The starting design was an 87-residue helical minibinder against the type II secretion system protein GspG C-terminal domain-containing protein from Halomicronema hongdechloris.

Target sequence: MVIMGVLAALIYPTFMDMSRRAHYGKAKQAMGSVSKDLQLYRLENGQYPPEVAANVKPEGVINWPQTVPYDSSLDYDHWRVGGGRCYVQISFLGESNQKAYTDYQENVPPPAIQKFDDNLVFGVDSYECGLSGQGNVE

Starting binder: SRFELYEELKEIIEEFLDRFDDQPEFTREEFKEQIDRLLDRLLERLGGDPEIREKIEEMKEKLKNSDDAFDVLEELLRFAFEIAMDQ

Modelled complex:
């Protein structure tokens, strides 16, 4: 009987959980810094930055991280959601680095962070943009 | 006794991590301040243990000189795991 093996089996999952939560905390910190840069950009320019591809730094976001945990990605999304409204969100693609959400998350009212599988989506803003239809704001 | 130290470390660290679940965001500076407060609480609760006091004081010094407080948090987690496994 190996008592050390039993202790490791009880302790190792707890350590992995705490480590995962710390990594997700770092991702939240990065998303927070980006959100503040986005708000500043809007104040200075009258609008949020144009939509860009996944894992690409949007215009004017000085604190876009060089890396995020798990060698994963951050995404900036800027969408027309219909009815003359636009939506701005930041997403962390989690440990899988796979999108687990819809490109415009109606269910994450800003300002809020919500989990989608191993992803985090931060709804930054929803605002009147005067255009109808759906799609990226370029 | 070592397991009891680990359990106390774990409790305090988990309370800290629970705040991230309840907070929308932290800046780099806010995160650094929160890590410093975490280390202060650990000294308050467990600073009677010389090994813990010495390690925490070392981490507080590293935090003052570090641009990335996450490295200090990872070190703390690793230290807690080592305490648990040194039974």

All the structures and effects on binding here were computed, not measured. The binder laid helices 1 and 4 along a helical stretch of the target. Its Y6, F81 and A84 gathered around target I11, while I13, L17 and L77 covered target M18. Binder D18 and D21 formed salt bridges with target R21, and the first loop and helix 2 reached target Q29, G32 and F122. Each mutant was compared with the reference, meaning the best design up to that point.

The first mutant combined F3L and F70H. In helix 1, F3 had only grazed target I11, while F70 in helix 4 had rested against target A22, H23 and K26. The pair was predicted to be neutral and was not kept. L3 had no consistent partner and H70 retained only target K26, so neither phenylalanine seemed essential.

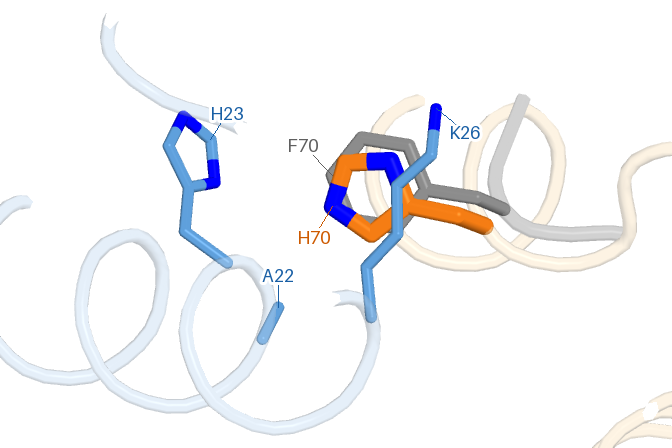
F70H beside target A22, H23 and K26, with the old side chain in gray, the new one in orange and target residues in blue. In every panel, a dashed line is a polar contact in that particular model; the text goes by what most predictions agree on, which may be fewer bonds.

L17D and D21Q changed a helix 1 leucine that had touched target M18, R21 and A22, and an aspartate paired with that same arginine. This mutant ranked worse. D17 formed its own salt bridge to target R21, but those from binder positions 18 and 21 disappeared. One new charge pair probably could not replace both them and the leucine's hydrophobic contacts.

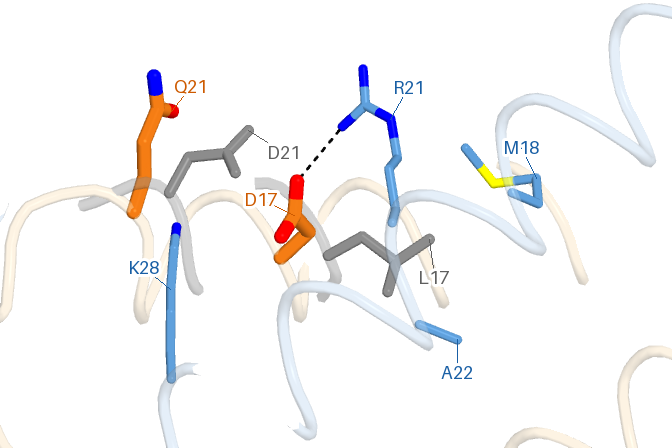
L17D and D21Q with target M18, R21, A22 and K28.

Next came E14Q with M85F. E14 had lain against target M18, near the like charge of target D17, and M85 at the end of helix 4 had touched target A8. The ranking hardly moved. Q14 removed the charge clash and F85 spread over target L7, A8 and I11, but these apparent gains did not displace the reference.

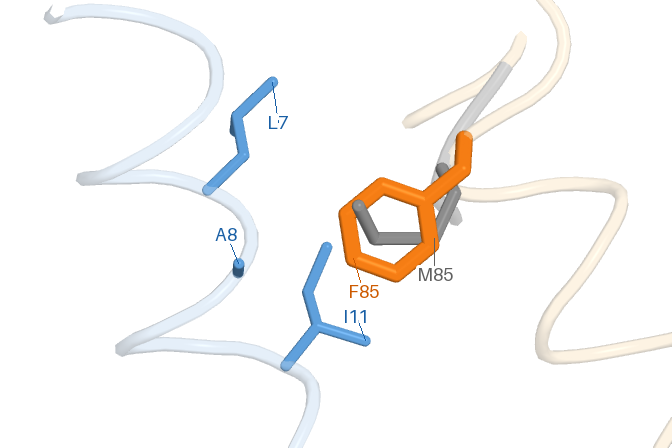
M85F next to target L7, A8 and I11.

F3E and E14D revisited the light contact with target I11 and the glutamate over target M18. Their predicted effect was neutral. D14 picked up a salt bridge and a backbone hydrogen bond with target R21, perhaps offset by binder E3 and Y6 both being off target I11.

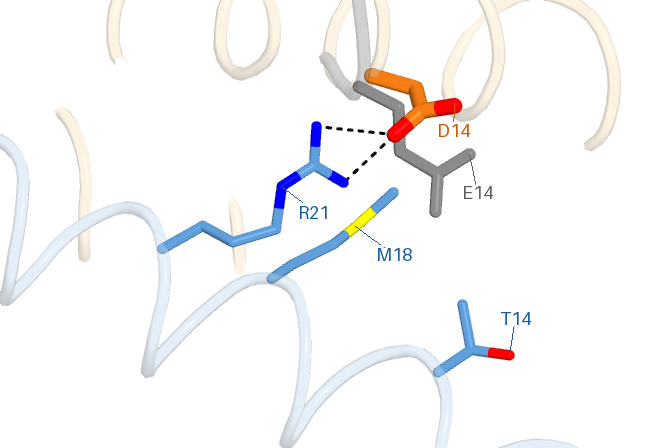
E14D with target T14, M18 and R21.

F20W and F31W enlarged two rings. F20 had covered target G25 and made a backbone hydrogen bond with target K28, while F31 in helix 2 had leaned on target Q29. The mutant ranked level with the reference. Both tryptophans reproduced the old contacts, suggesting room for bulk but no reward for it.

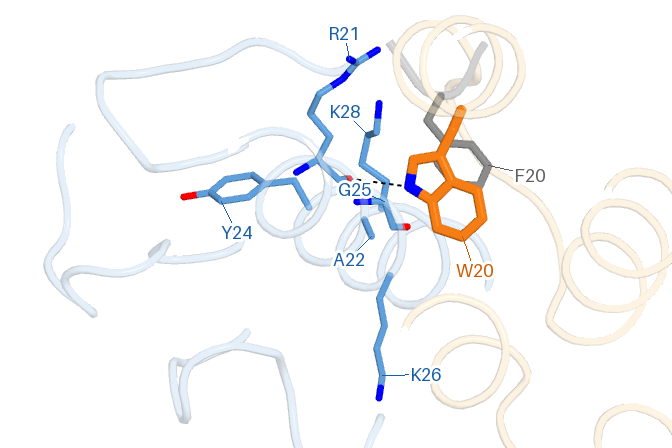
F20W among target R21, A22, G25 and K28.

In helix 4, L73W and E74D replaced a leucine seated on target A22 and a glutamate that had brushed target H23. The combination was predicted to be strongly deleterious. The binder could no longer be placed reliably, leaving no new contacts to interpret. Tryptophan may have been too large for the space over the alanine, though E74D could also have contributed.

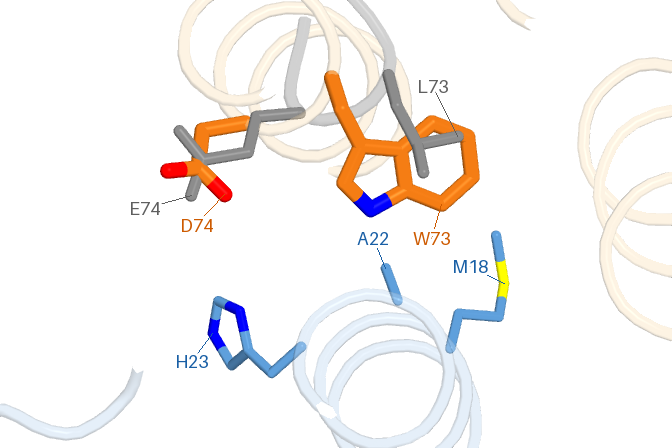
L73W and E74D with target M18, A22 and H23.

K10L and P24A altered a helix 1 lysine lying on target T14 and a loop proline at the edge of target I113. Together they were neutral in the prediction. L10 shifted to target M18 as binder I13 lost it, which looked like an exchange of contacts with no net gain.

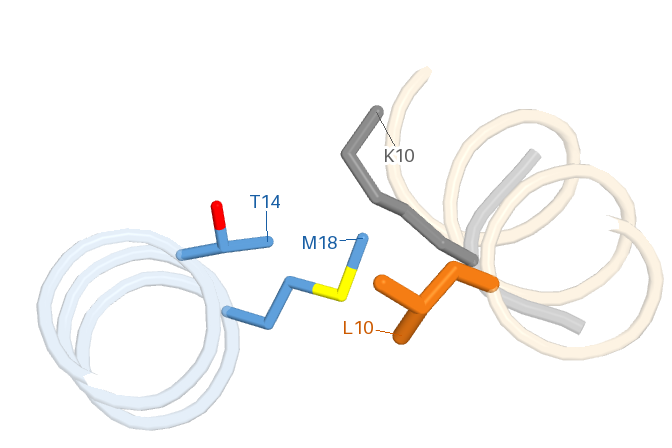
K10L near target T14 and M18.

P24E was then paired with F70H, changing the proline near target I113 and the ring on target A22, H23 and K26. This mutant ranked better and became the reference. H70 kept those partners and added a hydrogen bond to target H23, while E24 skimmed target K28, A112 and I113. The hydrogen bond was a plausible cause, but F70H had neither formed it nor helped alongside F3L, so the credit belonged to the pair.

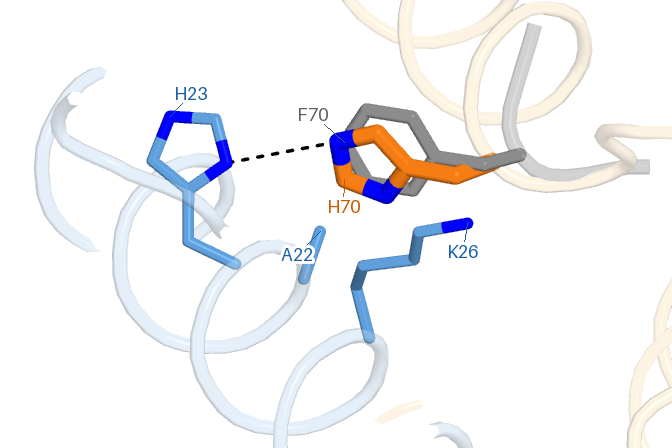
F70H against target A22, H23 and K26.

E24T and F26E both fell in the first loop, where E24 had been peripheral and F26 had lain across target G25, K28 and Q29. The ranking stayed about the same, and neither was kept. E26 lost regular contact and T24 only grazed target Q29. The binder also adopted a different pose, so this said little about the value of F26 in the original one.

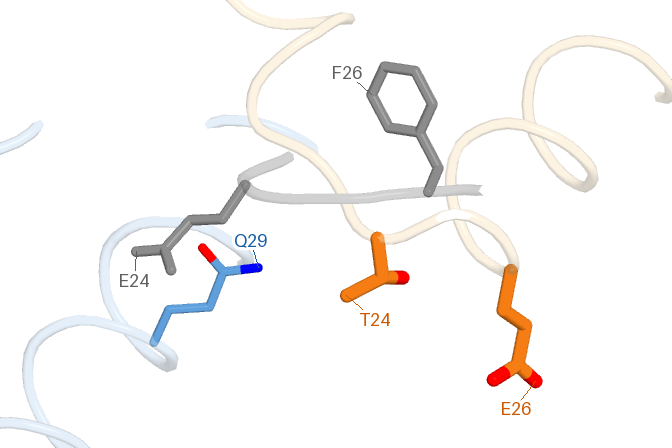
F26E and E24T near target Q29, with the old binder superimposed on the new pose.

Y6F and E14K removed a hydroxyl from the ring on target I11 and reversed the charge over target M18. The mutant ranked far worse. F6 kept only a faint contact with target I11, as did K14 with target M18 and R21. Repulsion from that arginine might explain why lysine differed from the tolerated glutamine and aspartate, but the lost hydroxyl was not tested separately.

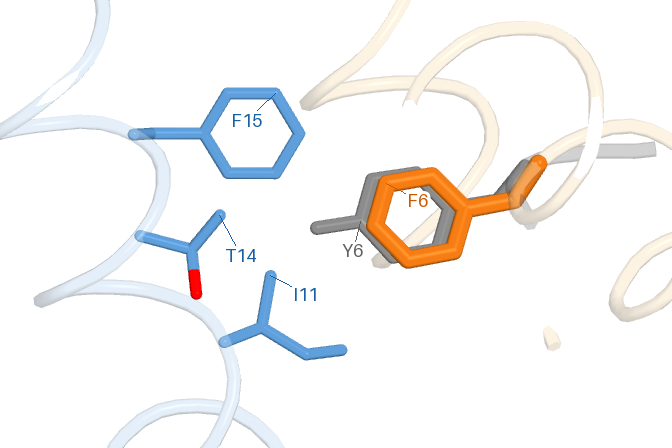
Y6F with target I11, T14 and F15.

F3L returned with F31Y. In the current reference, F3 had touched target L7 and F31 target Q29. The pair was predicted to be beneficial, and both mutations were carried forward. L3 left the interface, Y31 reached target K26 as well as Q29, and binder L17 regained target A22. Tyrosine, a ring with a polar tip, plausibly suited those long polar side chains, although it was not tried alone.

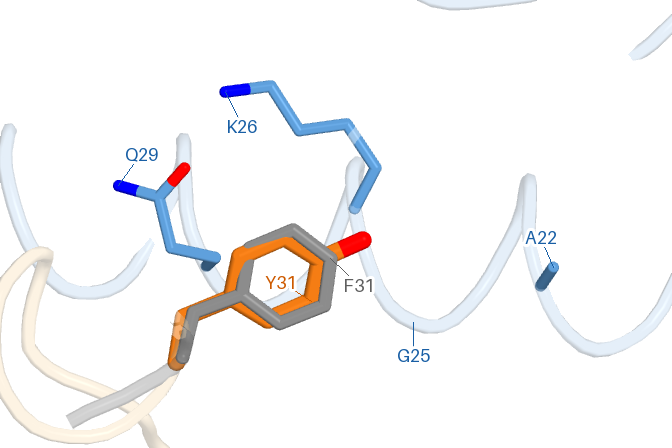
F31Y beside target A22, G25, K26 and Q29.

E25Q and F81M changed a loop residue on target F122 and a helix 4 ring on target I11, Y12 and F15. No real difference in rank followed. Q25 added target G32, while M81 gave up target I11, so a gain and a loss may have cancelled.

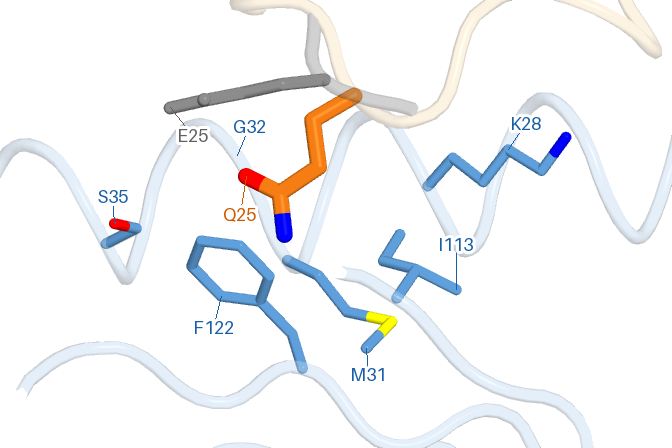
E25Q among target M31, G32, I113 and F122.

With F26Y and Y31V, the old rings had flanked target Q29, with F26 also touching target K28 and Y31 target K26. The predicted effect was deleterious. Y26 hydrogen-bonded to the backbone of target G25, but V31 no longer reached target K26, and binder L17 and H70 both lost target A22. The short valine may have left the central interface less well supported.

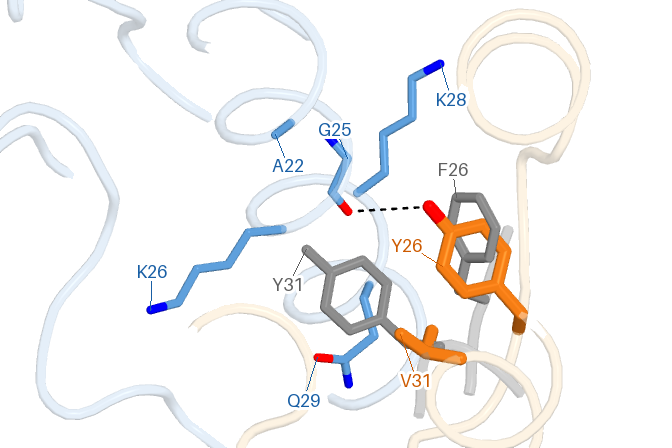
F26Y and Y31V with target G25, K26, K28 and Q29.

L17T and R28S replaced the leucine over target M18, R21 and A22 and a helix 2 arginine hydrogen-bonded to target N63. This one ranked much worse. T17 held only target R21, and S28 touched target Q29 instead of N63. As with L17D, a polar replacement gave up hydrophobic contacts, probably at a cost, though both mutants carried a second change.

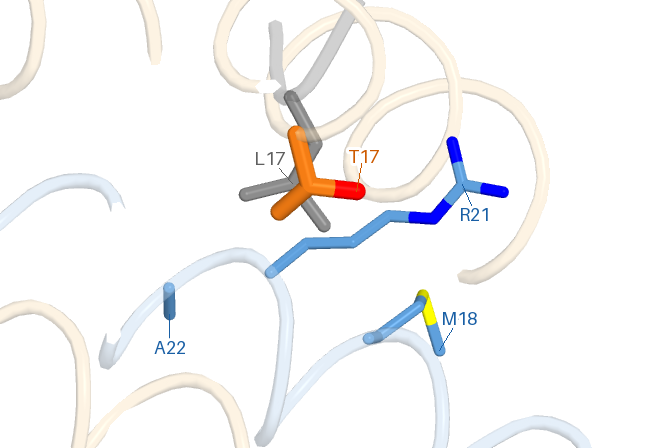
L17T facing target M18, R21 and A22.

E25I and E74M exchanged two glutamates, the first resting on target F122 and the second by now hydrogen-bonded to target H23. The mutant ranked better and took over as the reference. I25 covered target G32 and F122, M74 lay against target S19 and H23, and binder F20 gained target A22. Broader nonpolar packing apparently outweighed the lost hydrogen bonds, including backbone ones to target K28, though the two mutations' shares were unresolved.

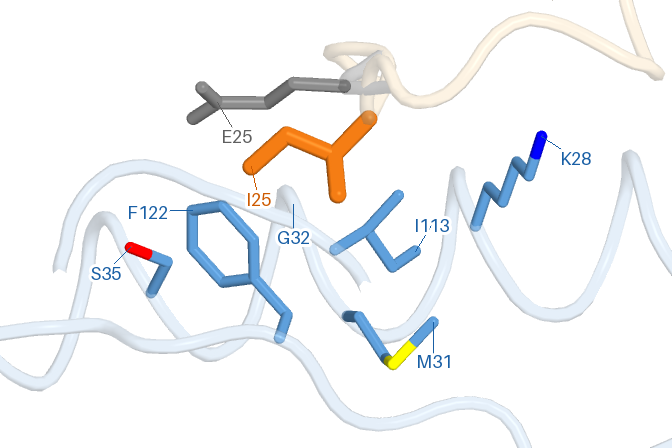
E25I among target M31, G32, I113 and F122.

Y31L and L77Y swapped residue types between a site on target G25, K26 and Q29 and a helix 4 site on target F15 and M18. The prediction was strongly deleterious. L31 kept only target Q29. Y77 added target S19 and A22, but binder F20 lost target A22 and I25 lost target G32, so the larger ring may have disturbed the fit elsewhere.

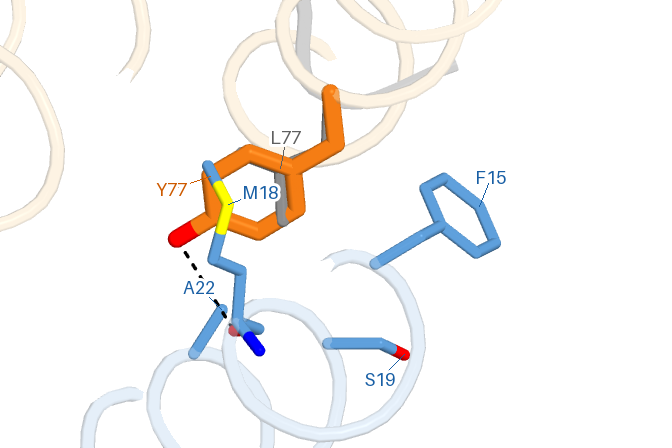
L77Y with target F15, M18, S19 and A22.

Y31S and L77I changed the same positions, starting from the same contacts. This mutant ranked worse. S31 hydrogen-bonded to target Q29 but lost target G25 and K26, while I77 retained the leucine's partners. That pointed toward the missing ring, although isoleucine's branching might also have mattered.

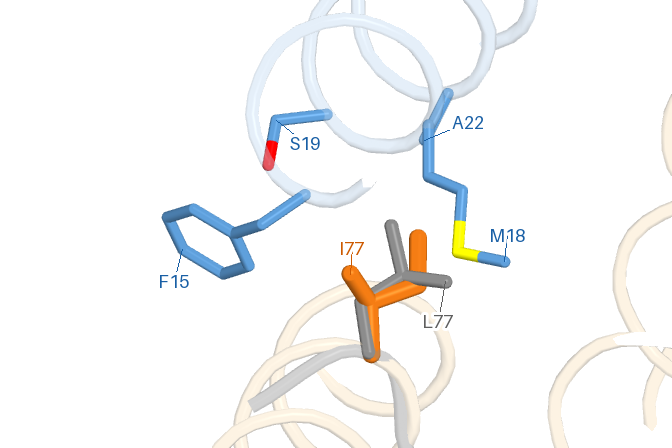
L77I with target F15, M18, S19 and A22.

F81L and A84G shortened two helix 4 residues that had shared target I11, with F81 also on target Y12 and F15. The pair was predicted to be neutral. L81 held target Y12 and F15, and G84 scarcely reached target I11, suggesting that close coverage from this side was dispensable.

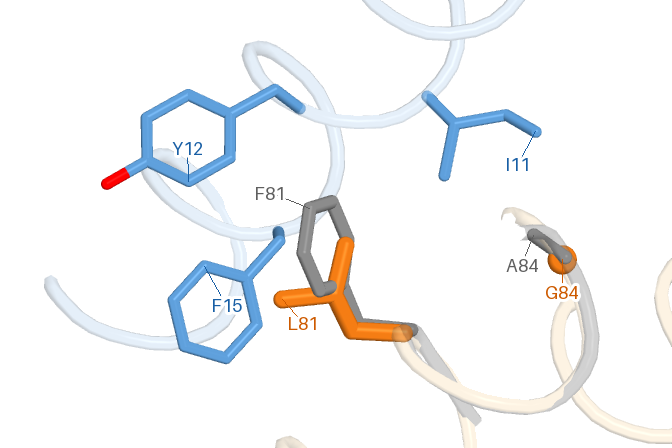
F81L and A84G beside target I11, Y12 and F15.

F20S with F81L removed the ring over target A22 and G25 and the one on target I11, Y12 and F15. The mutant ranked about even with the reference, which stayed. L81 touched only target F15, while S20 preserved the backbone hydrogen bond with target K28. Binder D21 and Q23 regained theirs to that lysine, possibly compensating for the lost packing.

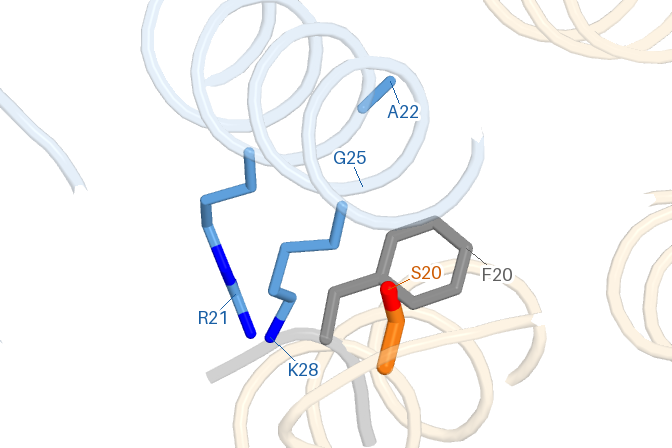
F20S near target R21, A22, G25 and K28.

The best design overall carried F3L, P24E, E25I, F31Y, F70H and E74M. It ranked far better than the start, with a confidently predicted interface.

Final binder: SRLELYEELKEIIEEFLDRFDDQEIFTREEYKEQIDRLLDRLLERLGGDPEIREKIEEMKEKLKNSDDAHDVLMELLRFAFEIAMDQ

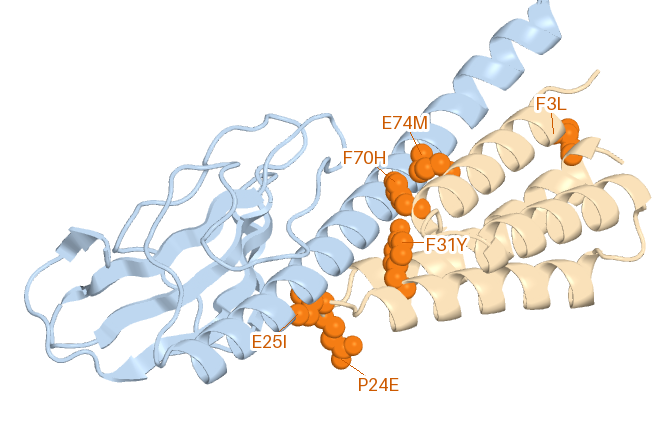
The final complex, with the target in pale blue, the binder in pale orange and the side chains that differ from the start as orange spheres.

The predictions favored a binder that closely covered the target helix from M18 to Q29, although paired mutations made each single assignment an inference. That meant leucines at binder 17, 73 and 77 over target M18 and A22, with aspartates at 18 and 21 for target R21. Binder 31 seemed to need an aromatic ring, with tyrosine spanning target G25, K26 and Q29. The better designs also had histidine at 70 hydrogen-bonding to target H23, methionine at 74 beside it, and isoleucine at 25 against target G32 and F122. Binder positions 3, 20, 81, 84 and 85 were more forgiving. The changes to avoid, by these predictions, were polar residues at 17, small or aliphatic ones at 31, bulky rings at 73 or 77, and lysine at 14 together with loss of the Y6 hydroxyl.